Scientist: The target is the UPF0235 protein D4R76_03440 from Methylococcaceae, with the sequence MIRPLDVLVFNIHVQPRASRDEVSGIHGGRIKIRITAPPVDGKANDHLTQFLASEFKVSKRQVVLISGETGRDKRFRIQDPLVIPMWLSDALRQGFIVASK

The starting minibinder is SNEIVLYFYDPEELEAGGLSIEEIKERIEEIREQIREFKERLKNGDLSPNRRRLIILLIIYLKENEARLERKLKEKEAESQ

Computed backbone of the complex, before any changes:
């Protein structure tokens, strides 16, 4: 296989220090995700990366934070997802746009 | 680029604000173009099975969204009489 795989990119609003990890809705074009990690950006980013890897059934290397290293508004890339989580299916049914860049 | 960048509609934006007739028409045309682009990608024999499934799924959702907007357009056009 010599061609790049398709990658999925979307925006997230992170709410740290939650009682459990969960997707809690959509606002401003972003998927809202609550995570149990403390609001220390390095820990929150690592935790969110692991959460997304588990949800899409991919390795951590296939989940890349591409913007928003600090702050709660983040953009992630998921490389070659094996599954589409139900929360993403729900968001897609509700309505979405595919941006060119 | 092979990136598929998703931007999701806010539920409140769809319900409370309502789109104008022109905005609905523009979004329908955007969706139709996106469907055409994805269908063209499916002709590429180099796609992995997982990538092919993802594109087919996105087309299905785009068609559902298009149908919803077409119904909303008919409703708004009827209201303007």
């Amino acid at each position: 296989m010599i061609r790049p795989l398709d990658v999925l990119v979307f925006n997230i609003h992170v709410q740290p220090r939650a009682s459990r990890d969960e997707v809690s809705g959509i606002h401003g074009g972003r998927i809202k995700i609550r995570i149990t990690a403390p609001p220390v950006d390095g820990k929150a980013n690592d935790h969110l990366t692991q959460f997304l890897a588990s949800e899409f059934k991919v390795s951590k290397r296939q989940v890349v934070l591409i913007s928003g290293e600090t702050g709660r508004d983040k953009r992630f890339r998921i490389q070659d997802p094996l599954v589409i989580p139900m929360w993403l299916s729900d968001a897609l049914r509700q309505g979405f746009i595919v941006a060119s860049k | 680029s092979n990136e598929i960048v998703l931007y999701f509609y806010d539920p409140e934006e769809l319900e409370a604000g309502g789109l104008s007739i022109e905005e609905i028409k523009e979004r329908i045309e955007e969706i139709r173009e996106q469907i055409r682009e994805f269908k063209e990608r499916l002709k590429n024999g180099d796609l992995s099975p997982n990538r092919r499934r993802l594109i087919i799924l996105l087309i299905i959702y785009l068609k559902e969204n298009e149908a919803r907007l077409e119904r909303k357009l008919k409703e708004k056009e009827a209201e303007s009489q």

Colleague: The structures here are all modeled, so every effect on binding is a prediction rather than a measurement.

Scientist: Imagine a binder that differs from the starting one only by Glu37Arg. How would its affinity compare?

Colleague: Predicted affinity is comparable, so the starting design remains the parent sequence. Glu37, in the binder's second helix, has no stable contact, and arginine only grazes the target's Ser100.

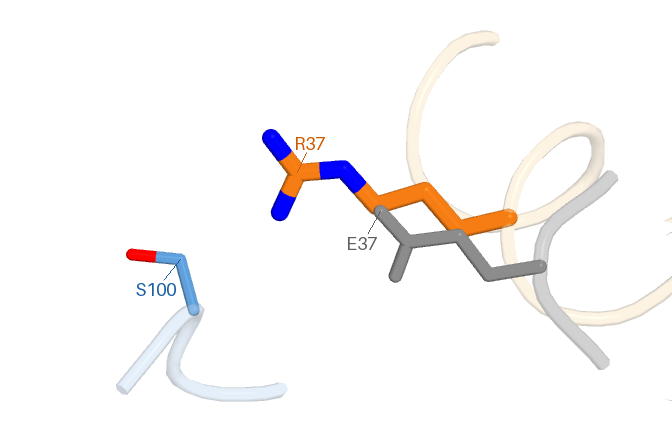
Glu37Arg beside the target's Ser100, with the old side chain gray, the new one orange and target residues blue. Each close-up shows one of several predicted models, with close polar atoms joined by dashes; the description keeps to bonds found in a majority of the models.

Scientist: Would you expect Tyr9Phe, Arg51Met and Leu54Phe together to loosen the binder's hold?

Colleague: No, the predicted hold tightens, and this becomes the parent sequence. Phe9, just past the binder's strand, keeps tyrosine's contacts with the target's Gly95, Phe96 and Ile97 but loses a hydrogen bond to Gln94. In the third helix, Met51 stays against the target's Asp6 and adds Pro81, while Phe54 rests on the target's Leu8 and Ile84, where leucine only brushed Ile84. Fuller nonpolar coverage probably helps, though no single mutation can take the credit.

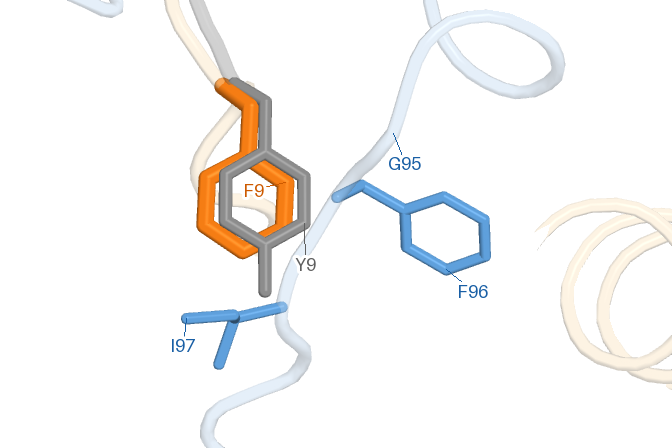
Tyr9Phe with the target's Gly95, Phe96 and Ile97.

Scientist: How does a variant with Asn2Val, Pro11Ser and Arg27Val stack up against the parent sequence?

Colleague: Behind it in predicted binding. Val2, in the strand, keeps backbone pairing with the target's Val7 but trades the Leu5 pairing for a hydrogen bond to Asp6. In the first helix, Ser11 gives up proline's packing against the target's Ile26 and Gln94. Position 27 skims the target's Ile97 either way, so the other two mutations are likelier causes.

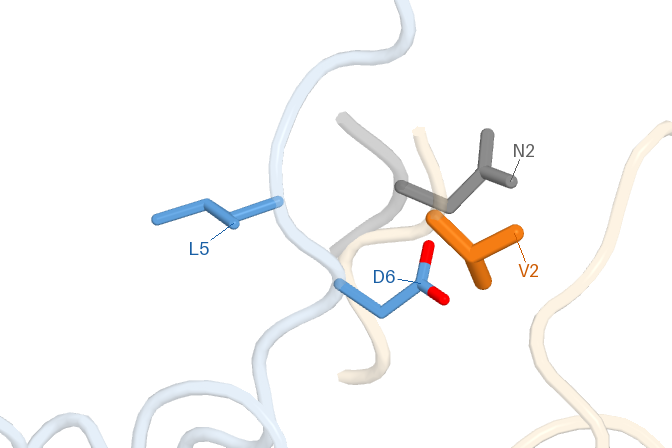
Asn2Val with the target's Leu5 and Asp6.

Scientist: Suppose the only difference is Leu58Ala. What happens to affinity?

Colleague: It is predicted to drop. Leu58, in the third helix, lies against the target's Leu92 and Phe96. Alanine reaches only Phe96, probably leaving a gap in a hydrophobic patch.

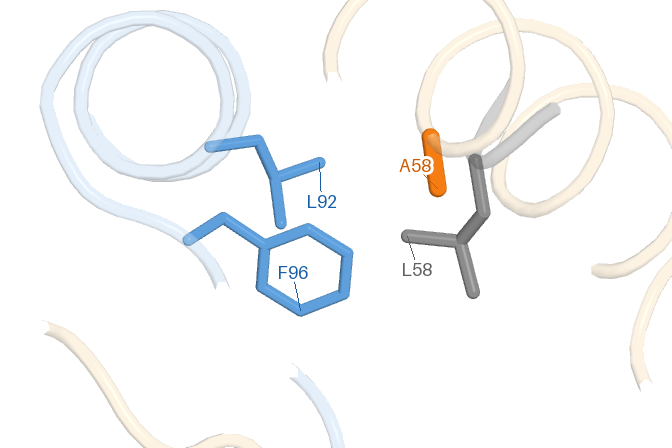
Leu58Ala with the target's Leu92 and Phe96.

Scientist: Would Leu58Ser loosen the hold?

Colleague: Yes, the modeled hold loosens. Serine also keeps the target's Phe96 and loses Leu92. Since the polar and nonpolar replacements both fall short, lost side-chain reach is the simplest explanation.

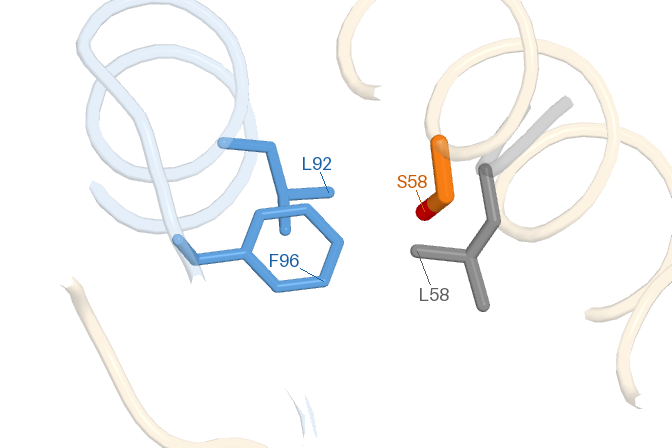
Leu58Ser with the target's Leu92 and Phe96.

Scientist: Where does Ser1Phe stand against the parent sequence?

Colleague: Behind it, by prediction. The binder's terminal serine lightly touches the target's Pro4, Leu5 and Asp6, whereas phenylalanine settles against Leu5. Elsewhere, the binder's Leu57 loses the target's Ile84, and its Glu64 loses a salt bridge to Arg93. The local contacts don't explain the decline.

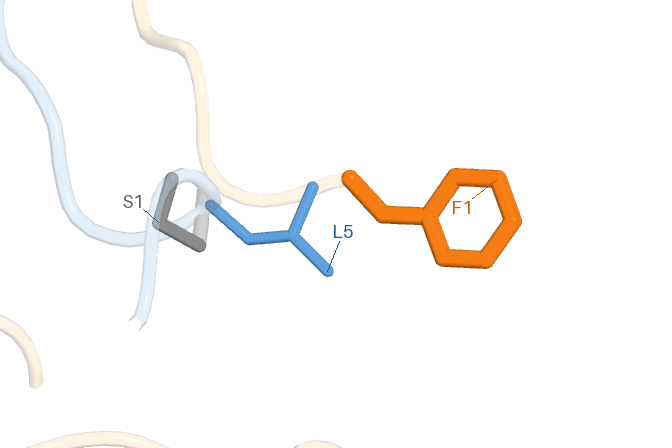
Ser1Phe beside the target's Leu5, with the old binder laid onto the new pose.

Scientist: Imagine Tyr7Asn, Glu37Lys and Phe38Leu together. How would affinity compare?

Colleague: It is predicted to be roughly unchanged, so the parent sequence stays. Asn7 preserves the strand's backbone pairing with the target's Ile97, swaps a hydrogen bond to Arg75 for one to Asn11, and leans on Ile97 instead of Ala99. In the second helix, Lys37 finds no lasting partner, and Leu38 meets the target's Val98 as phenylalanine did.

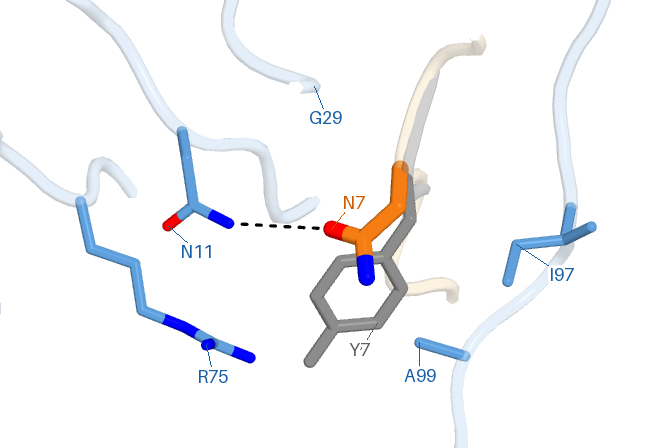
Tyr7Asn with the target's Asn11, Gly29, Arg75, Ile97 and Ala99.

Scientist: Would you expect Gln34Ala, Asp46Lys and Arg53Ala to loosen the hold?

Colleague: Yes, the prediction is a looser hold. Ala34, in the second helix, still touches the target's Val98 but cannot make glutamine's hydrogen bond to its backbone. Loop position 46 has no stable contact before or after, and Ala53 drops a faint one with the target's Leu82. The missing hydrogen bond is a plausible cause, though it isn't isolated.

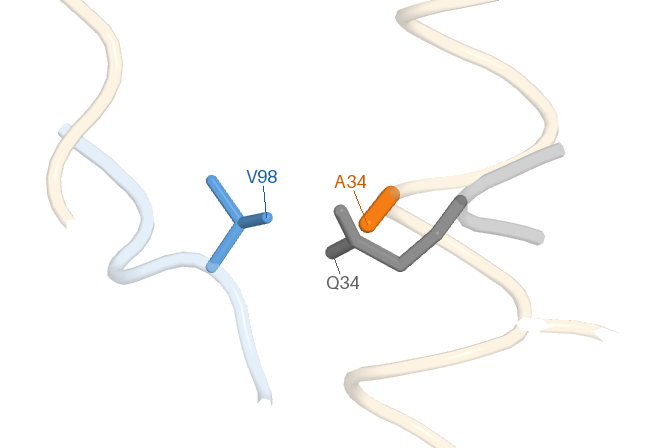
Gln34Ala with the target's Val98.

Scientist: How does the combination of Ser1Asp, Phe38Leu and Asn50Phe stack up?

Colleague: Ahead in predicted binding, and all three carry forward. Asp1 forms a salt bridge with the target's Arg77, and both touches Leu5 and hydrogen-bonds to its backbone. Phe50, in the third helix, gives up asparagine's hydrogen bond to the target's Pro81 but spreads across Pro81, Leu82, Val83 and Ile84, a nonpolar loop well suited to an aromatic ring. Leu38 loses its contact with the target's Val98, so the gain probably comes from Asp1, Phe50 or both.

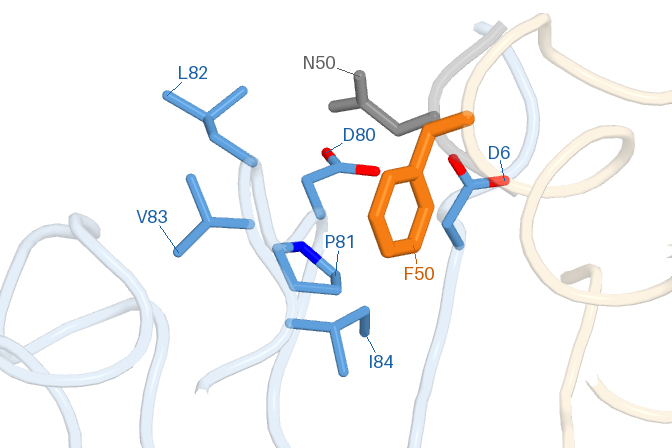
Asn50Phe with the target's Asp6, Asp80, Pro81, Leu82, Val83 and Ile84.

Scientist: Take a version with Glu3Asp, Gln34Ile and Phe50Asp. How would its affinity compare?

Colleague: Predicted affinity is far lower. Asp3 keeps the strand's contacts with the target's Val7 and Val9 and adds a salt bridge to Arg77. But Ile34, though it lies against the target's Ile97 and Val98, loses the hydrogen bond to Val98, and Asp50 lets go of the whole loop from Pro81 to Ile84. The binder's Asp1 also loses the target's Leu5. Replacing a ring with a charge beside that greasy loop probably contributes.

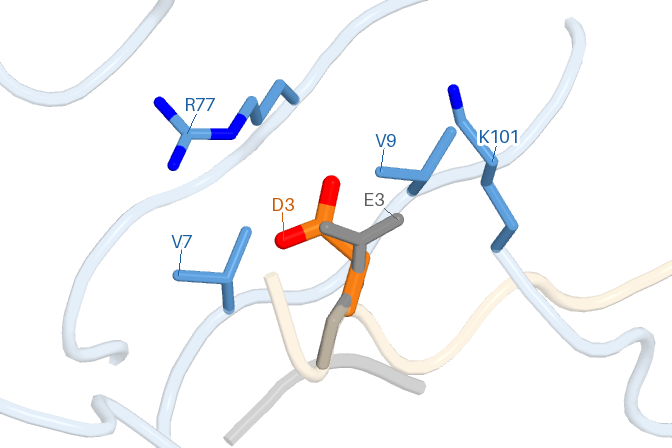
Glu3Asp with the target's Val7, Val9, Arg77 and Lys101.

Scientist: Would Val5Gln, Tyr61Thr and Asn65His loosen the hold?

Colleague: No, the modeled hold is about the same, and they aren't kept. Gln5 maintains backbone pairing with the target's Ala99 and contact with Val9, exchanging packing against Ala99 for a hydrogen bond to Arg75. In the third helix, Thr61 keeps the target's Leu92 and trades Arg93 for Phe96. His65 turns glancing contacts into a hydrogen bond to the target's Leu92 backbone and packing against Gly95 and Phe96. Gains and losses may cancel.

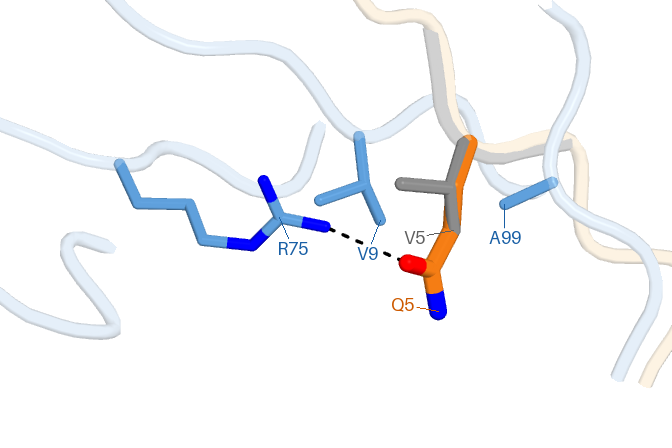
Val5Gln with the target's Val9, Arg75 and Ala99.

Scientist: How do Leu6Ile, Tyr7Ile and Arg68Leu fare against the parent sequence?

Colleague: Roughly level in predicted binding, so nothing changes. Both isoleucines preserve the strand's backbone pairing, and Ile6 meets the target's Leu92 and Phe96 just as leucine does. Ile7 loses the hydrogen bond to the target's Arg75, and Leu68, in the third helix, loses one to the Arg93 backbone. Neither bond looks essential.

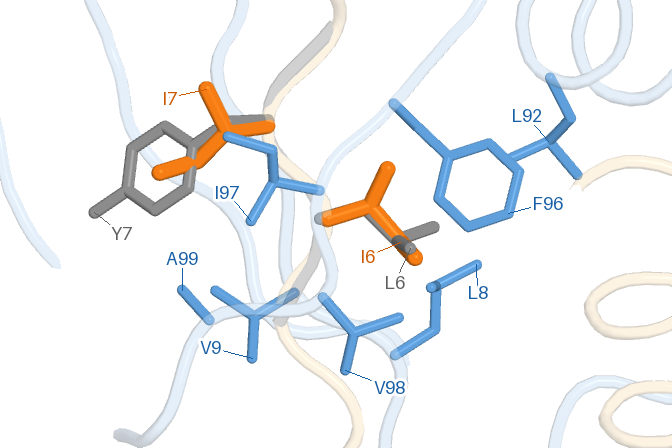
Leu6Ile and Tyr7Ile with the target's Leu8, Val9, Leu92, Phe96, Ile97, Val98 and Ala99.

Scientist: Imagine Tyr7Asn alone this round. How would affinity compare?

Colleague: It is predicted to be comparable, and tyrosine stays. Asparagine loses the contacts with the target's Arg75 and Ala99 but keeps the backbone pairing with Ile97. That suggests this position works mainly through its backbone.

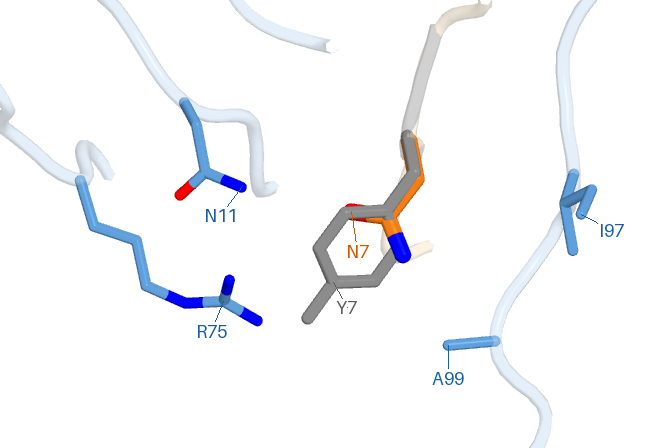
Tyr7Asn with the target's Asn11, Arg75, Ile97 and Ala99.

Scientist: Would you expect Asp10Gln, Leu57Gln and Arg68Tyr to loosen the hold?

Colleague: No, the predicted hold is essentially unchanged, and the parent sequence stands. Gln10, in the loop after the strand, rests against the target's Gly28, which aspartate only brushed. Gln57 drops a faint contact with the target's Ser89, and Tyr68 loses the hydrogen bond to Arg93. These positions seem peripheral.

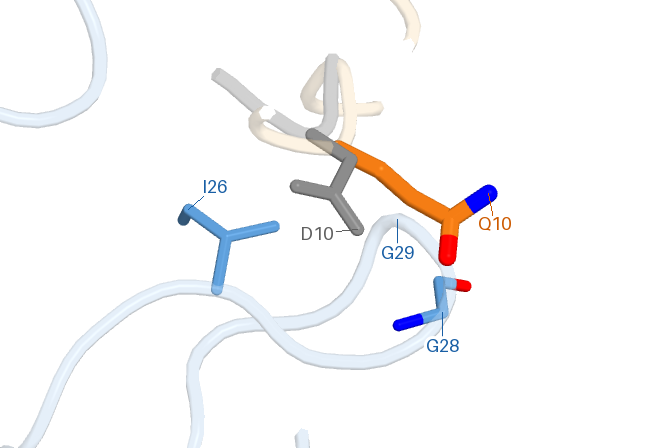
Asp10Gln with the target's Ile26, Gly28 and Gly29.

Scientist: How does Ser48Asp stack up?

Colleague: Behind the parent sequence in predicted binding. Ser48, in the loop before the third helix, hydrogen-bonds to the target's Asp6. Aspartate replaces that bond with a negative charge close to another, so repulsion probably compounds the loss.

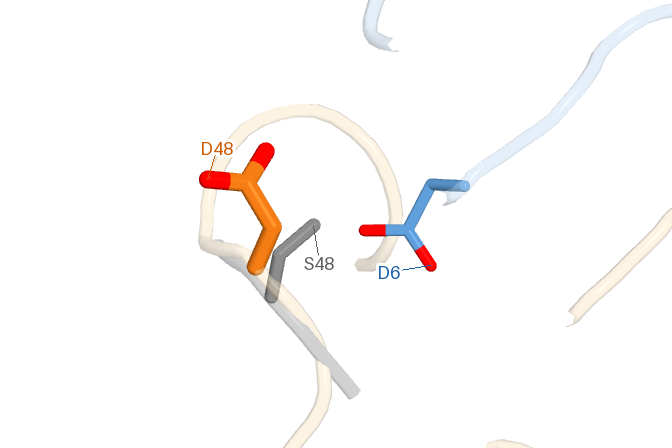
Ser48Asp with the target's Asp6.

Scientist: Suppose only Gln34Ser differs. How would affinity compare?

Colleague: Predicted affinity is higher, making this the new parent sequence. Serine keeps glutamine's contact with the target's Ile97 and its hydrogen bond to the Val98 backbone, and now nestles against Val98 too. The binder's Ile4 also gains the target's Leu8 and Val98, and its Glu3 gains a salt bridge to Arg77. A shorter side chain may allow a closer fit without sacrificing the hydrogen bond.

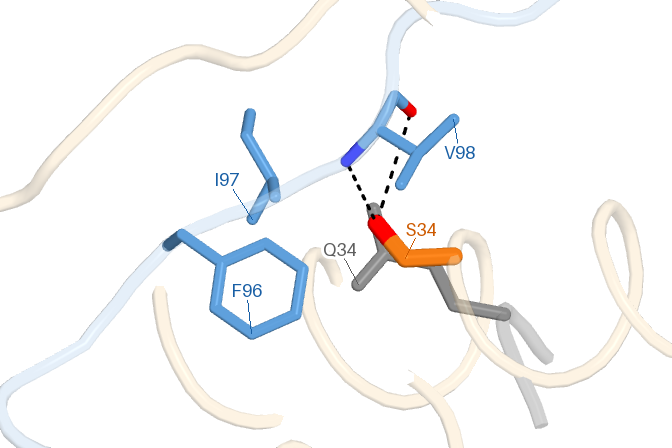
Gln34Ser with the target's Phe96, Ile97 and Val98.

Scientist: Would Ser34Phe loosen the hold?

Colleague: Yes, the predicted hold is far looser. Phenylalanine touches the target's Ile97 and Val98 but cannot supply the hydrogen bond, and the binder's Ile4 loses the target's Leu8 and Val98. The ring probably crowds the site. Alanine and isoleucine also lacked that bond in variants predicted to be weaker, although other mutations accompanied them.

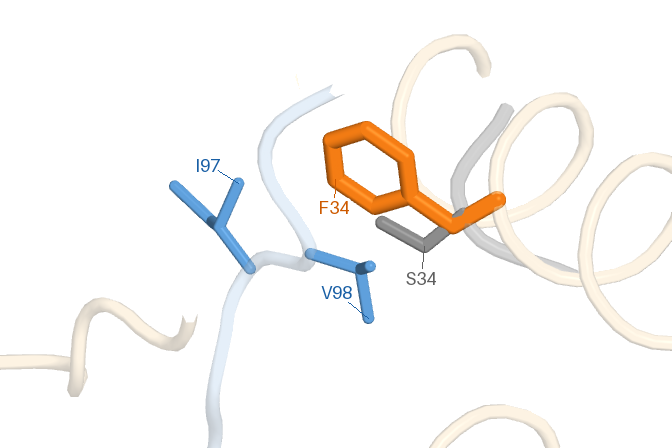
Ser34Phe with the target's Ile97 and Val98.

Scientist: Where does a variant with Asp46Glu, Leu58Phe and Glu64Ala stand?

Colleague: Far behind in predicted binding. Glu46 loses the contact aspartate now makes with the target's Pro4, Phe58 keeps the target's Leu92 but loses Phe96, and Ala64 forfeits the salt bridge to the target's Arg93. The binder shifts, and its Val5 no longer pairs with the target's Ala99. An oversized ring at 58 could be responsible, but the three effects can't be separated.

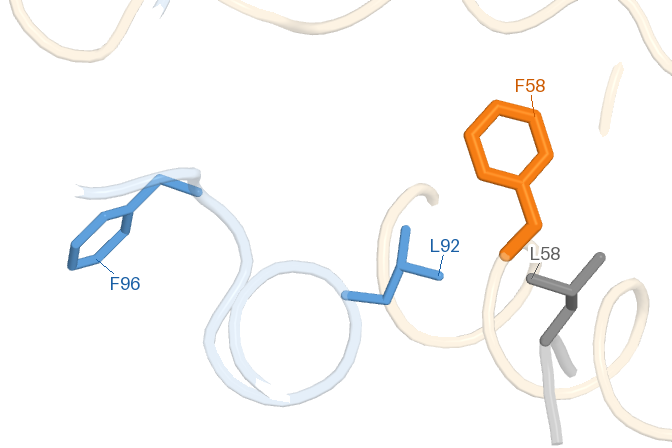
Leu58Phe with the target's Leu92 and Phe96.

Scientist: Imagine Tyr7Gln as the only mutation. How would affinity compare?

Colleague: Predicted affinity is roughly unchanged, so tyrosine stays. Glutamine loses the hydrogen bond to the target's Arg75 but keeps the backbone pairing with Ile97 and the packing against Ile97 and Ala99. Again, the side chain seems to matter little.

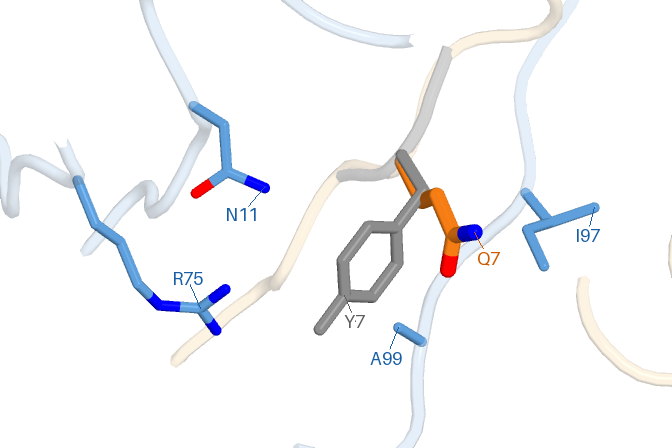
Tyr7Gln with the target's Asn11, Arg75, Ile97 and Ala99.

Scientist: Which design comes out best overall?

Colleague: The one carrying Ser1Asp, Tyr9Phe, Gln34Ser, Phe38Leu, Asn50Phe, Arg51Met and Leu54Phe. It is predicted to bind far better than the starting design, with a confidently modeled interface. Its sequence is DNEIVLYFFDPEELEAGGLSIEEIKERIEEIRESIRELKERLKNGDLSPFMRRFIILLIIYLKENEARLERKLKEKEAESQ

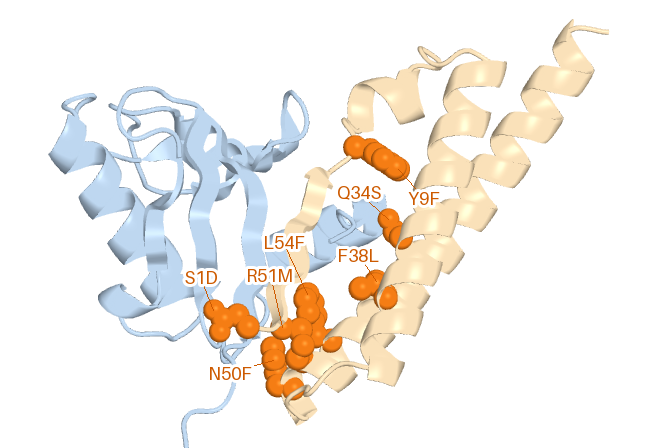
The final complex, with the target pale blue, the binder pale orange and side chains that differ from the start as orange spheres.

Scientist: So what does this target want from a binder?

Colleague: The predictions favor a binder strand, running through positions 2 to 9, whose backbone pairs with the target's Leu5, Val7 and Val9 on one side and Gly95, Ile97 and Ala99 on the other. Position 7 tolerates varied side chains, while the binder's Leu6 and Phe8 supply hydrophobic contact with the target's Leu92 and Phe96. Leucine at 58 fits that same patch better than alanine or serine. Phenylalanines at 50 and 54 cover the surface around the target's Ile84, and aspartate at 1 pairs with its Arg77, though all three arrived alongside other mutations.

Two polar positions have direct support: the predictions favor a small hydrogen-bonding serine at 34, against the target's Val98, and serine at 48, beside its Asp6. They disfavor phenylalanine at 1 or 34, a shortened side chain at 58 and a negative charge at 48. On evidence from combined mutations only, they also argue against aspartate at 50 and phenylalanine at 58.